# Nanobody variants against an SCP2 domain-containing protein

The target is an SCP2 domain-containing protein from Neoptera.

Target sequence: MSLQSDAVFQKIIDGLKDNAAKAKAINGVFLYKITKDGKVAKEWTLDCKSAKAYEGPAQGVKVDTTLTVADEDMVDIALGKLNPQAAFMKGKLKIAGNIMLTQKLAPLLKTDAKL

Starting nanobody, numbered sequentially along the chain: DVQLVESGGGLVQPGGSLRLSCAASGRTSGIYAIGWFRQAPGKEREFIGAINWGIPSPYYALSEKGRFTISRDNSKNTLYLQMNSLRPEDTAVYYCAAKYYDAETYTLTPYWGQGTLVTVSS

The two are predicted to dock like this:
Amino acid sequence: MSLQSDAVFQKIIDGLKDNAAKAKAINGVFLYKITKDGKVAKEWTLDCKSAKAYEGPAQGVKVDTTLTVADEDMVDIALGKLNPQAAFMKGKLKIAGNIMLTQKLAPLLKTDAKL
Amino acid sequence: DVQLVESGGGLVQPGGSLRLSCAASGRTSGIYAIGWFRQAPGKEREFIGAINWGIPSPYYALSEKGRFTISRDNSKNTLYLQMNSLRPEDTAVYYCAAKYYDAETYTLTPYWGQGTLVTVSS
């Protein structure tokens, strides 16, 4: 299924290729659950331990932090139309697991897709 | 357990100022984020702004026009909302809310204060 946020994750994939050492320093695995109409429509894994990102659930590694956000909201965060901290406080961005690892993502992603 | 108690609400004339306080007590070391919401009669609860411990600068709803300022004291047990140039449409119950994070169980727990009423009227 094609989602608007697919382009956001493609940029993240490209950024991990360019910044592998910084990604590995985070030493964490992140699972994004992208929702459409209140249901999970797609998942993305950011395996920073291997400096790889891919569609689907984590393969061969344990997820440290799960982020759940609607497709439209993920795009709005990437475009700067929705502040990710405000999204978190409003419940639009849900975080489970080790949320302290999300603070390390912002320098890596270059797009200011902060949590 | 965390307890949040708002104070400082009351009646104020248009153009006036008011400072709200939110006193946090209990196991406050686990507070991850704390902020202000409001709910006008017949409307949905509206986010105003908050502070995260990992990002010490306050952040605000994009609709916020700069009349409100969030701050905290050095003890980090009290959060303030300074409201300036108040208008009748600012009439609402103002709530302090926190997200408490337990790193051992990886759980987030919301806590809400009881609210303090602000009425802006001639």

All structures and outcomes here are computed predictions about the interface, not measurements.

## Trial 1: N52F

The starting nanobody is our first reference. Its Asn52, in CDR2, only grazes target Gln85. Against the target, N52F makes for a better predicted binder, and it becomes the reference.

Phe52 lies against target Gln85, Phe88 and Met89, probably covering nonpolar surface that the small amide left exposed. Binder Tyr32 and the Trp53 backbone also gain hydrogen bonds to target Gln103, and Trp53 meets target Met100, while binder Leu62 leaves target Lys81.

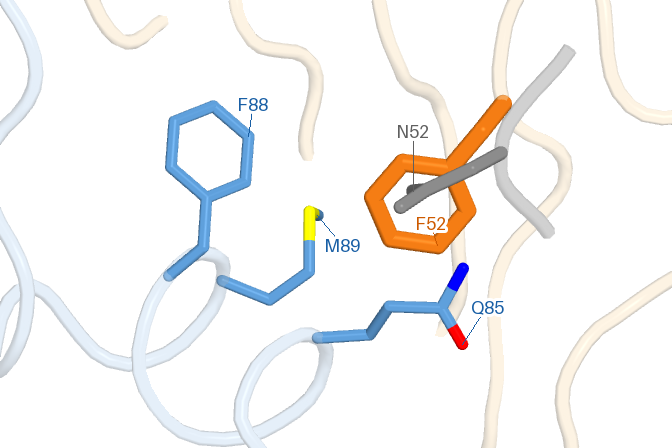
N52F beside target Gln85, Phe88 and Met89, with the old side chain gray, the new one orange and target residues blue. Each close-up shows one of several predicted models, with close polar atoms joined by dashes; the discussion ignores those that don't recur across predictions.

## Trial 2: W53R/Y106G

Trp53 in CDR2 touches target Met100 and hydrogen-bonds through its backbone to target Gln103; Tyr106 in CDR3 rests on target Gly97. What W53R/Y106G does to predicted binding is improve it greatly, and both mutations are carried forward.

Arg53 keeps the backbone bond but gives up the methionine contact, and Gly106 makes a main-chain hydrogen bond with the backbone of target Gly97. Removing the ring may let CDR3 approach more closely, though either mutation could account for the gain.

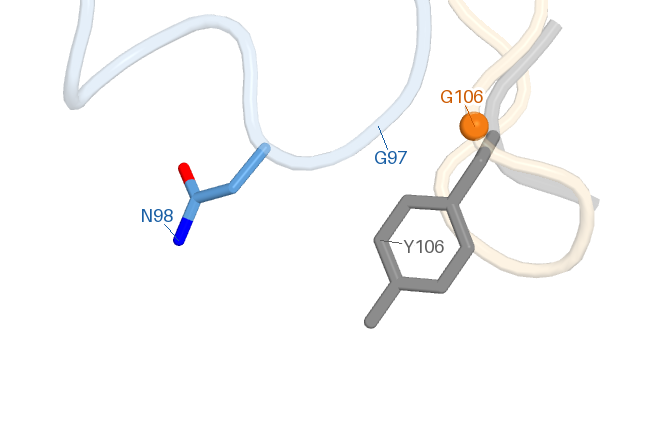
Y106G with target Gly97 and Asn98.

## Trial 3: F52Y

This mutation adds a hydroxyl to binder Phe52, which sits against target Gln85, Phe88 and Met89. Relative to the reference, F52Y makes the modelled interaction weaker, so phenylalanine stays.

Tyr52 keeps those neighbours and even adds a hydrogen bond to the target Gln85 backbone, so the contacts alone do not explain the loss. Perhaps stripping water from the hydroxyl costs more than the bond returns.

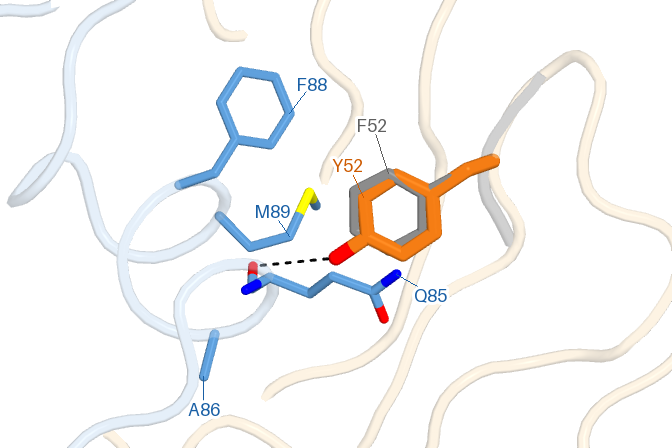
F52Y among target Gln85, Ala86, Phe88 and Met89.

## Trial 4: F52N/R53D

In CDR2, Phe52 covers target Gln85, Phe88 and Met89, while the backbone of neighbouring Arg53 bonds to target Gln103. The F52N/R53D variant gives a large loss in predicted affinity and is set aside.

Asp53 retains the backbone bond, but Asn52 merely brushes target Gln85. Binder Tyr59 trades target Asn83 for Met89. Losing the ring is a likely cause, given trial 1, although the charge reversal may contribute.

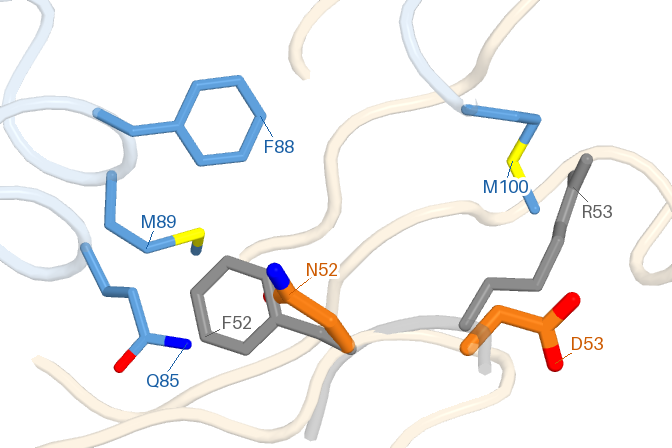
F52N/R53D with target Gln85, Phe88, Met89 and Met100.

## Trial 5: A50I/K99W

Ala50 in CDR2 touches target Met89. Lys99 in CDR3 lies along target Phe88 and Met89 and hydrogen-bonds to the Phe88 backbone. If A50I/K99W is applied, binding is expected to fall sharply, so the reference stands.

The variant cannot be placed reliably on the target, leaving no contacts to interpret. Both replacements are bulkier and could crowd the methionine, and tryptophan lacks lysine's flexible amine.

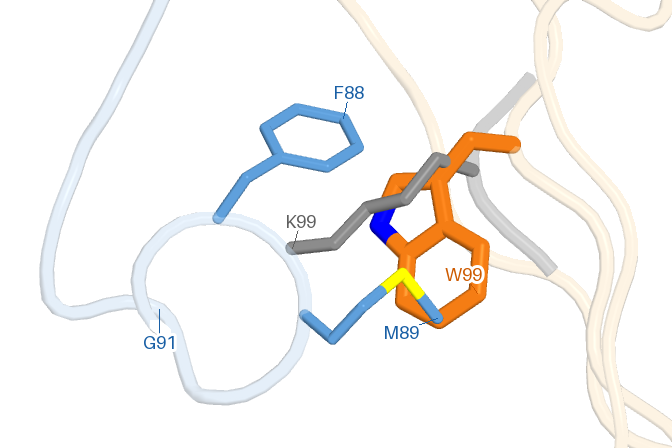
K99W with target Phe88, Met89 and Gly91.

## Trial 6: F52L/I55G/K99F

Binder Phe52 and Lys99 share target Phe88 and Met89, with Phe52 also reaching Gln85, while Ile55 in CDR2 leans on target Gln103. F52L/I55G/K99F makes for a far worse predicted binder and is not kept.

Leu52 reaches only target Gln85, Gly55 has no lasting contact, and Phe99 touches target Met89 without the lysine's hydrogen bond. The nanobody shifts: its Tyr101 picks up target Phe88 and Ile95, and its Ala103 bonds to target Gly97. These apparently fail to compensate, as binder Phe37 and Ala50 also leave Met89 and binder Tyr32 loses its bond to Gln103.

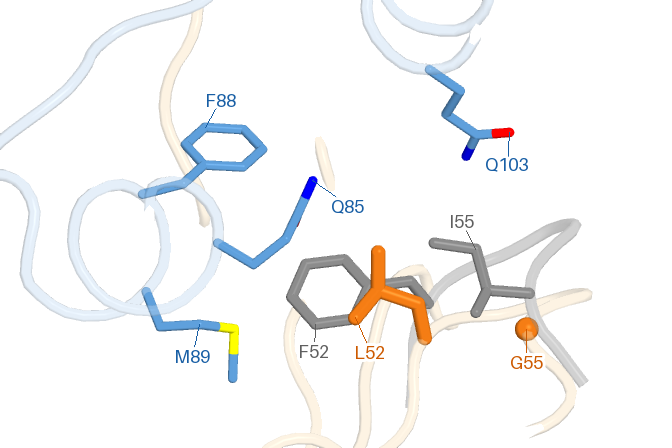
F52L/I55G with target Gln85, Phe88, Met89 and Gln103.

## Trial 7: P56E/T105S/L108V

Pro56 in CDR2 and Thr105 in CDR3 have no persistent partner on the target, whereas Leu108 in CDR3 contacts target Phe88, Ile95 and Ile99. The computed effect of P56E/T105S/L108V is to improve binding, and this variant becomes the reference.

Glu56 and Ser105 likewise make no stable contact, and Val108 touches only target Phe88. The contacts do not explain the gain; a shorter side chain might let CDR3 settle more comfortably, but that is conjecture.

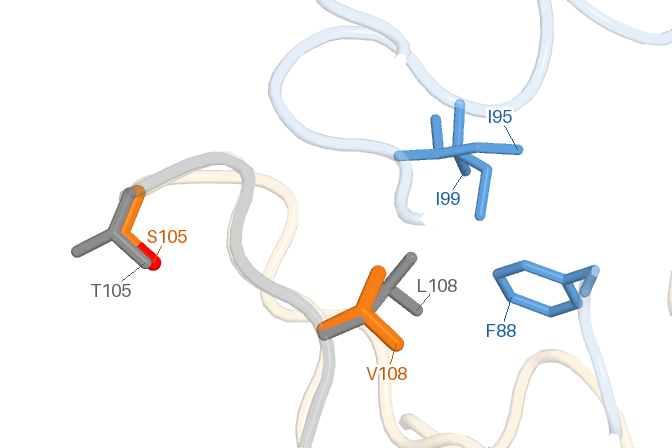
L108V/T105S with target Phe88, Ile95 and Ile99.

## Trial 8: Y59F/K99T/Y101F

Tyr59 in CDR2 lies over target Asn83, Gln85 and Ala86. In CDR3, Lys99 engages target Phe88 and Met89, and Tyr101 touches target Ile99 and hydrogen-bonds to the target backbone at Gly97 and Ile99. Relative to the reference, Y59F/K99T/Y101F makes the predicted interaction much weaker and is dropped.

Phe59 loses target Ala86, Thr99 touches only target Phe88, and Phe101 rests on target Gly97 and Ile99. Neither CDR3 replacement bonds to the target backbone, which plausibly explains much of the loss.

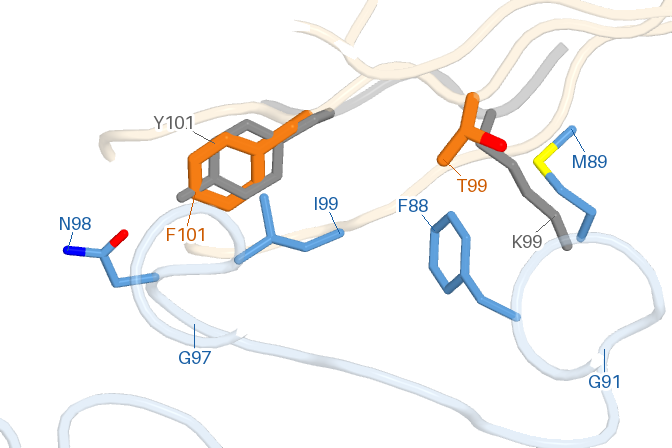
Y101F/K99T with target Phe88, Met89, Gly97 and Ile99.

## Trial 9: E56P

This mutation returns proline to CDR2 in place of Glu56, which makes no regular contact with the target. E56P gives approximate parity in predicted affinity, and the reference keeps glutamate.

Pro56 does not engage the target either. The gain in trial 7 therefore probably comes from T105S, L108V or the pair.

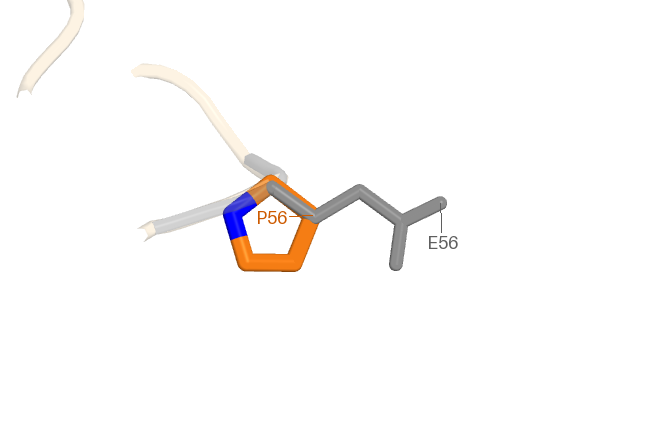
E56P, with no target residue near enough to be drawn.

## Trial 10: F52D/K99F

Binder Phe52 spans target Gln85, Phe88 and Met89; binder Lys99 touches the last two and bonds to the Phe88 backbone. With F52D/K99F applied, predicted binding goes down steeply, and the reference is unchanged.

No trustworthy binding geometry emerges. Aspartate would put a charge against largely nonpolar surface, and a phenylalanine side chain cannot supply lysine's hydrogen bond, so both mutations are suspect.

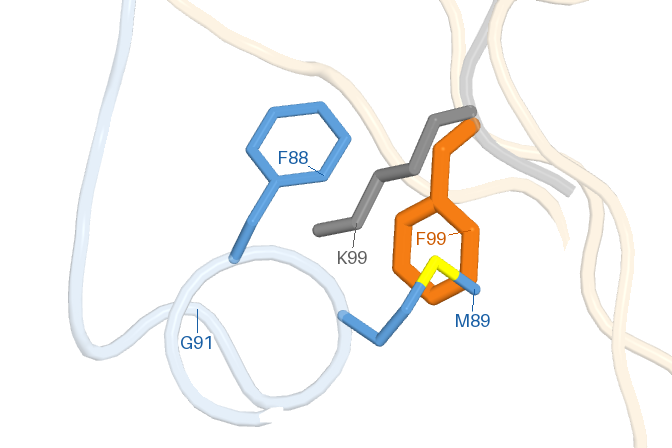
K99F laid onto the reference's pose, with target Phe88, Met89 and Gly91.

## Trial 11: Y32W/Y101H/G106A

Tyr32 in CDR1 contacts target Phe88, Ile99 and Met100 and hydrogen-bonds to Gln103. Binder Tyr101 bonds to the target backbone at Gly97 and Ile99, and binder Gly106 at Gly97. Y32W/Y101H/G106A makes for a much poorer binder in the prediction and is not carried forward.

Trp32 keeps the same neighbours but loses the hydrogen bond. His101 still bonds to target Gly97 but only touches Ile99, while Ala106 preserves its main-chain bond and adds packing against Gly97. Since packing largely survives, the missing hydrogen bonds are a reasonable explanation.

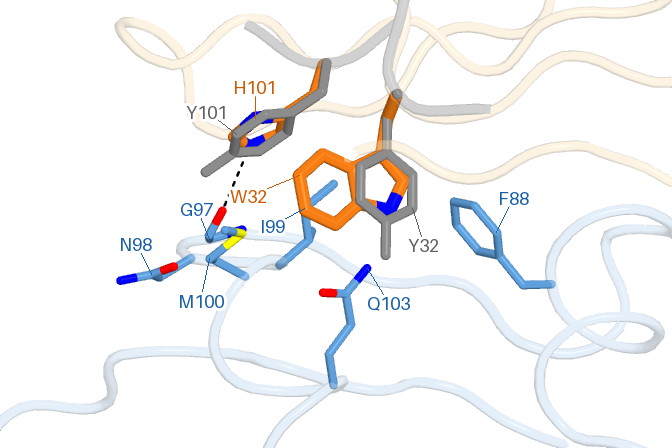
Y32W/Y101H with target Phe88, Gly97, Ile99, Met100 and Gln103.

## Trial 12: F52I/K99F/D102S

Binder Phe52 and Lys99 together cover target Gln85, Phe88 and Met89, whereas Asp102 in CDR3 has no consistent target contact. What F52I/K99F/D102S does to modelled binding is reduce it greatly, so the reference holds.

Ile52 and Phe99 reach only target Met89, and Ser102 remains unengaged. The nanobody moves, its Tyr59 bonding to target Asn83 and its Tyr101 reaching target Phe88 and Ile95. Meanwhile binder Tyr32 loses target Met100 and its bond to Gln103, and binder Phe37 leaves Met89. The resemblance to trial 6 suggests that Phe52 and Lys99 help fix the orientation.

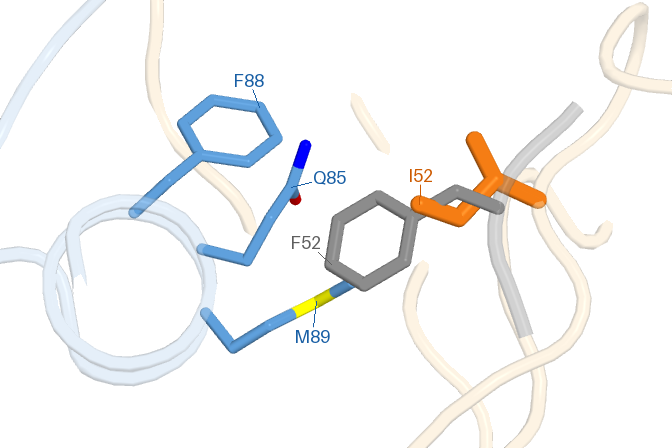
F52I with target Gln85, Phe88 and Met89.

## Trial 13: F52P/Y59A/V108I

Binder Phe52 contacts target Gln85, Phe88 and Met89, binder Tyr59 covers target Asn83, Gln85 and Ala86, and binder Val108 touches Phe88. Relative to the reference, F52P/Y59A/V108I makes the computed interaction far weaker and is discarded.

The variant's placement is too uncertain to assign contacts. CDR2 loses two aromatic rings, and proline may distort its backbone; the part played by Ile108 cannot be separated out.

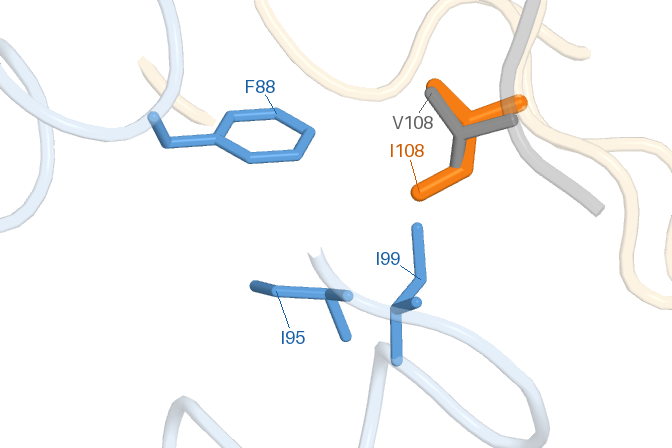
V108I with target Phe88, Ile95 and Ile99.

## Trial 14: A33L/A50T

Ala33 in CDR1 and Ala50 in CDR2 both touch target Met89. The A33L/A50T variant brings a large loss in predicted affinity, and both alanines stay.

There is no dependable model of this complex. Together with trial 5, the result suggests that small residues here leave room for the methionine, although neither position is tested alone.

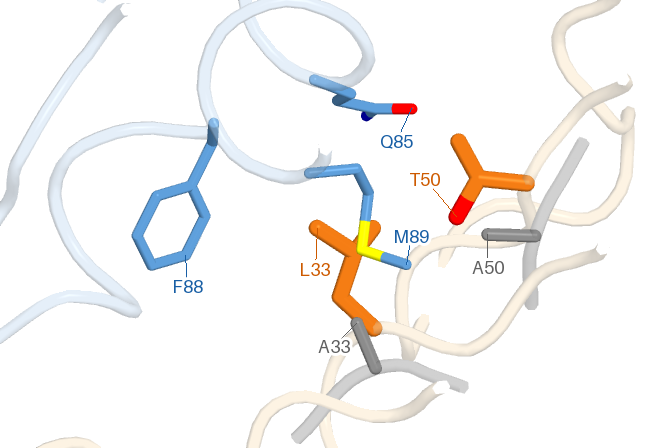
A33L/A50T with target Gln85, Phe88 and Met89.

## Trial 15: Y59F

This mutation removes the hydroxyl from binder Tyr59, which rests on target Asn83, Gln85 and Ala86. If Y59F is applied, binding is predicted to stay about flat, and the reference retains tyrosine.

Phe59 keeps the same contacts, so the ring appears sufficient. That points to K99T, Y101F or both as the likely source of the loss in trial 8.

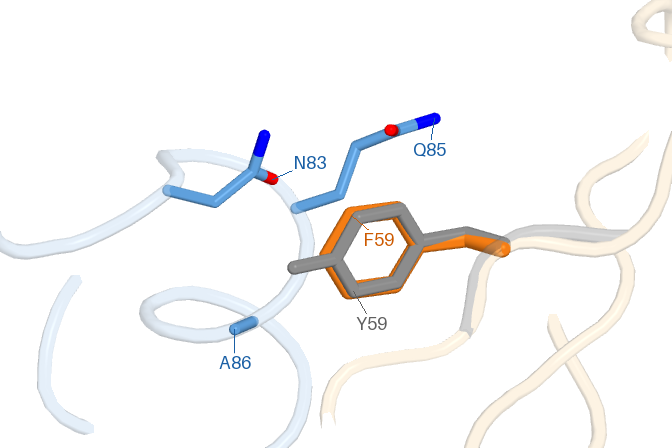
Y59F with target Asn83, Gln85 and Ala86.

## Trial 16: I55L/Y59F/K99V

Binder Ile55 touches target Gln103, and binder Tyr59 covers target Asn83, Gln85 and Ala86. Binder Lys99 lies against target Phe88 and Met89, bonding to the Phe88 backbone. I55L/Y59F/K99V makes for a worse predicted binder and is not adopted.

Leu55 still meets Gln103, but Phe59 loses Ala86, and Val99 keeps only Met89. The nanobody repositions: framework Phe37 gains target Ala86, framework Phe47 exchanges target Lys90 for Asn83 and Gln85, and binder Tyr32 loses target Met100 and its bond to Gln103. As Y59F alone is about neutral, losing lysine is the likeliest cause, though I55L may contribute.

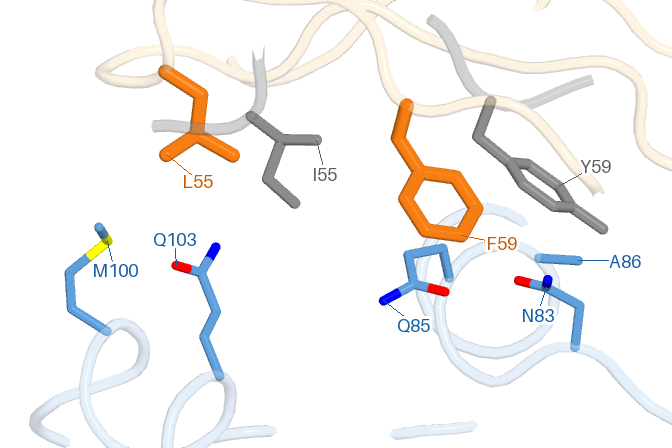
Y59F/I55L with target Asn83, Gln85, Ala86, Met100 and Gln103.

## The overall best design and what the target favors

The best design is the reference from trial 7. It carries N52F/W53R/P56E/T105S/Y106G/L108V and is predicted to bind far better than the start, with a confidently modelled interface.

Final sequence: DVQLVESGGGLVQPGGSLRLSCAASGRTSGIYAIGWFRQAPGKEREFIGAIFRGIESPYYALSEKGRFTISRDNSKNTLYLQMNSLRPEDTAVYYCAAKYYDAESGTVTPYWGQGTLVTVSS

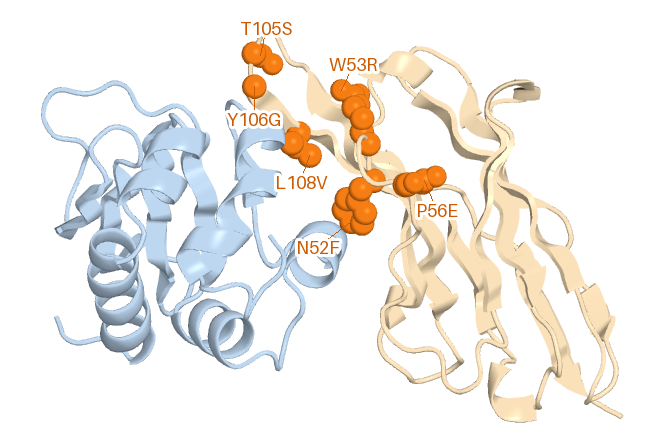
The whole final complex, with the target pale blue, the binder pale orange and side chains that differ from the start as orange spheres.

The predictions favor a close, largely nonpolar fit around target Phe88 and Met89. At binder position 52, phenylalanine does better than asparagine or tyrosine. The binder's small Ala33 and Ala50 and aromatic Phe37 and Phe47 surround the methionine, while either tyrosine or phenylalanine at 59 covers target Asn83, Gln85 and Ala86.

They also favor hydrogen bonds around that core: binder Lys99 to the target backbone at Phe88, binder Tyr101 to the target backbone at Gly97 and Ile99, the binder Gly106 main chain to target Gly97, and binder Tyr32 and the Arg53 main chain to target Gln103. Arg53 with Gly106, and Ser105 with Val108, are supported only in combination, and position 56 accepts glutamate or proline.

The changes to avoid in the binder, mostly inferred from combined mutations, are extra bulk at 33 and 50, a polar or aliphatic residue at 52, replacement of Lys99, and substitutions that sacrifice the hydrogen bonds of Tyr32 or Tyr101.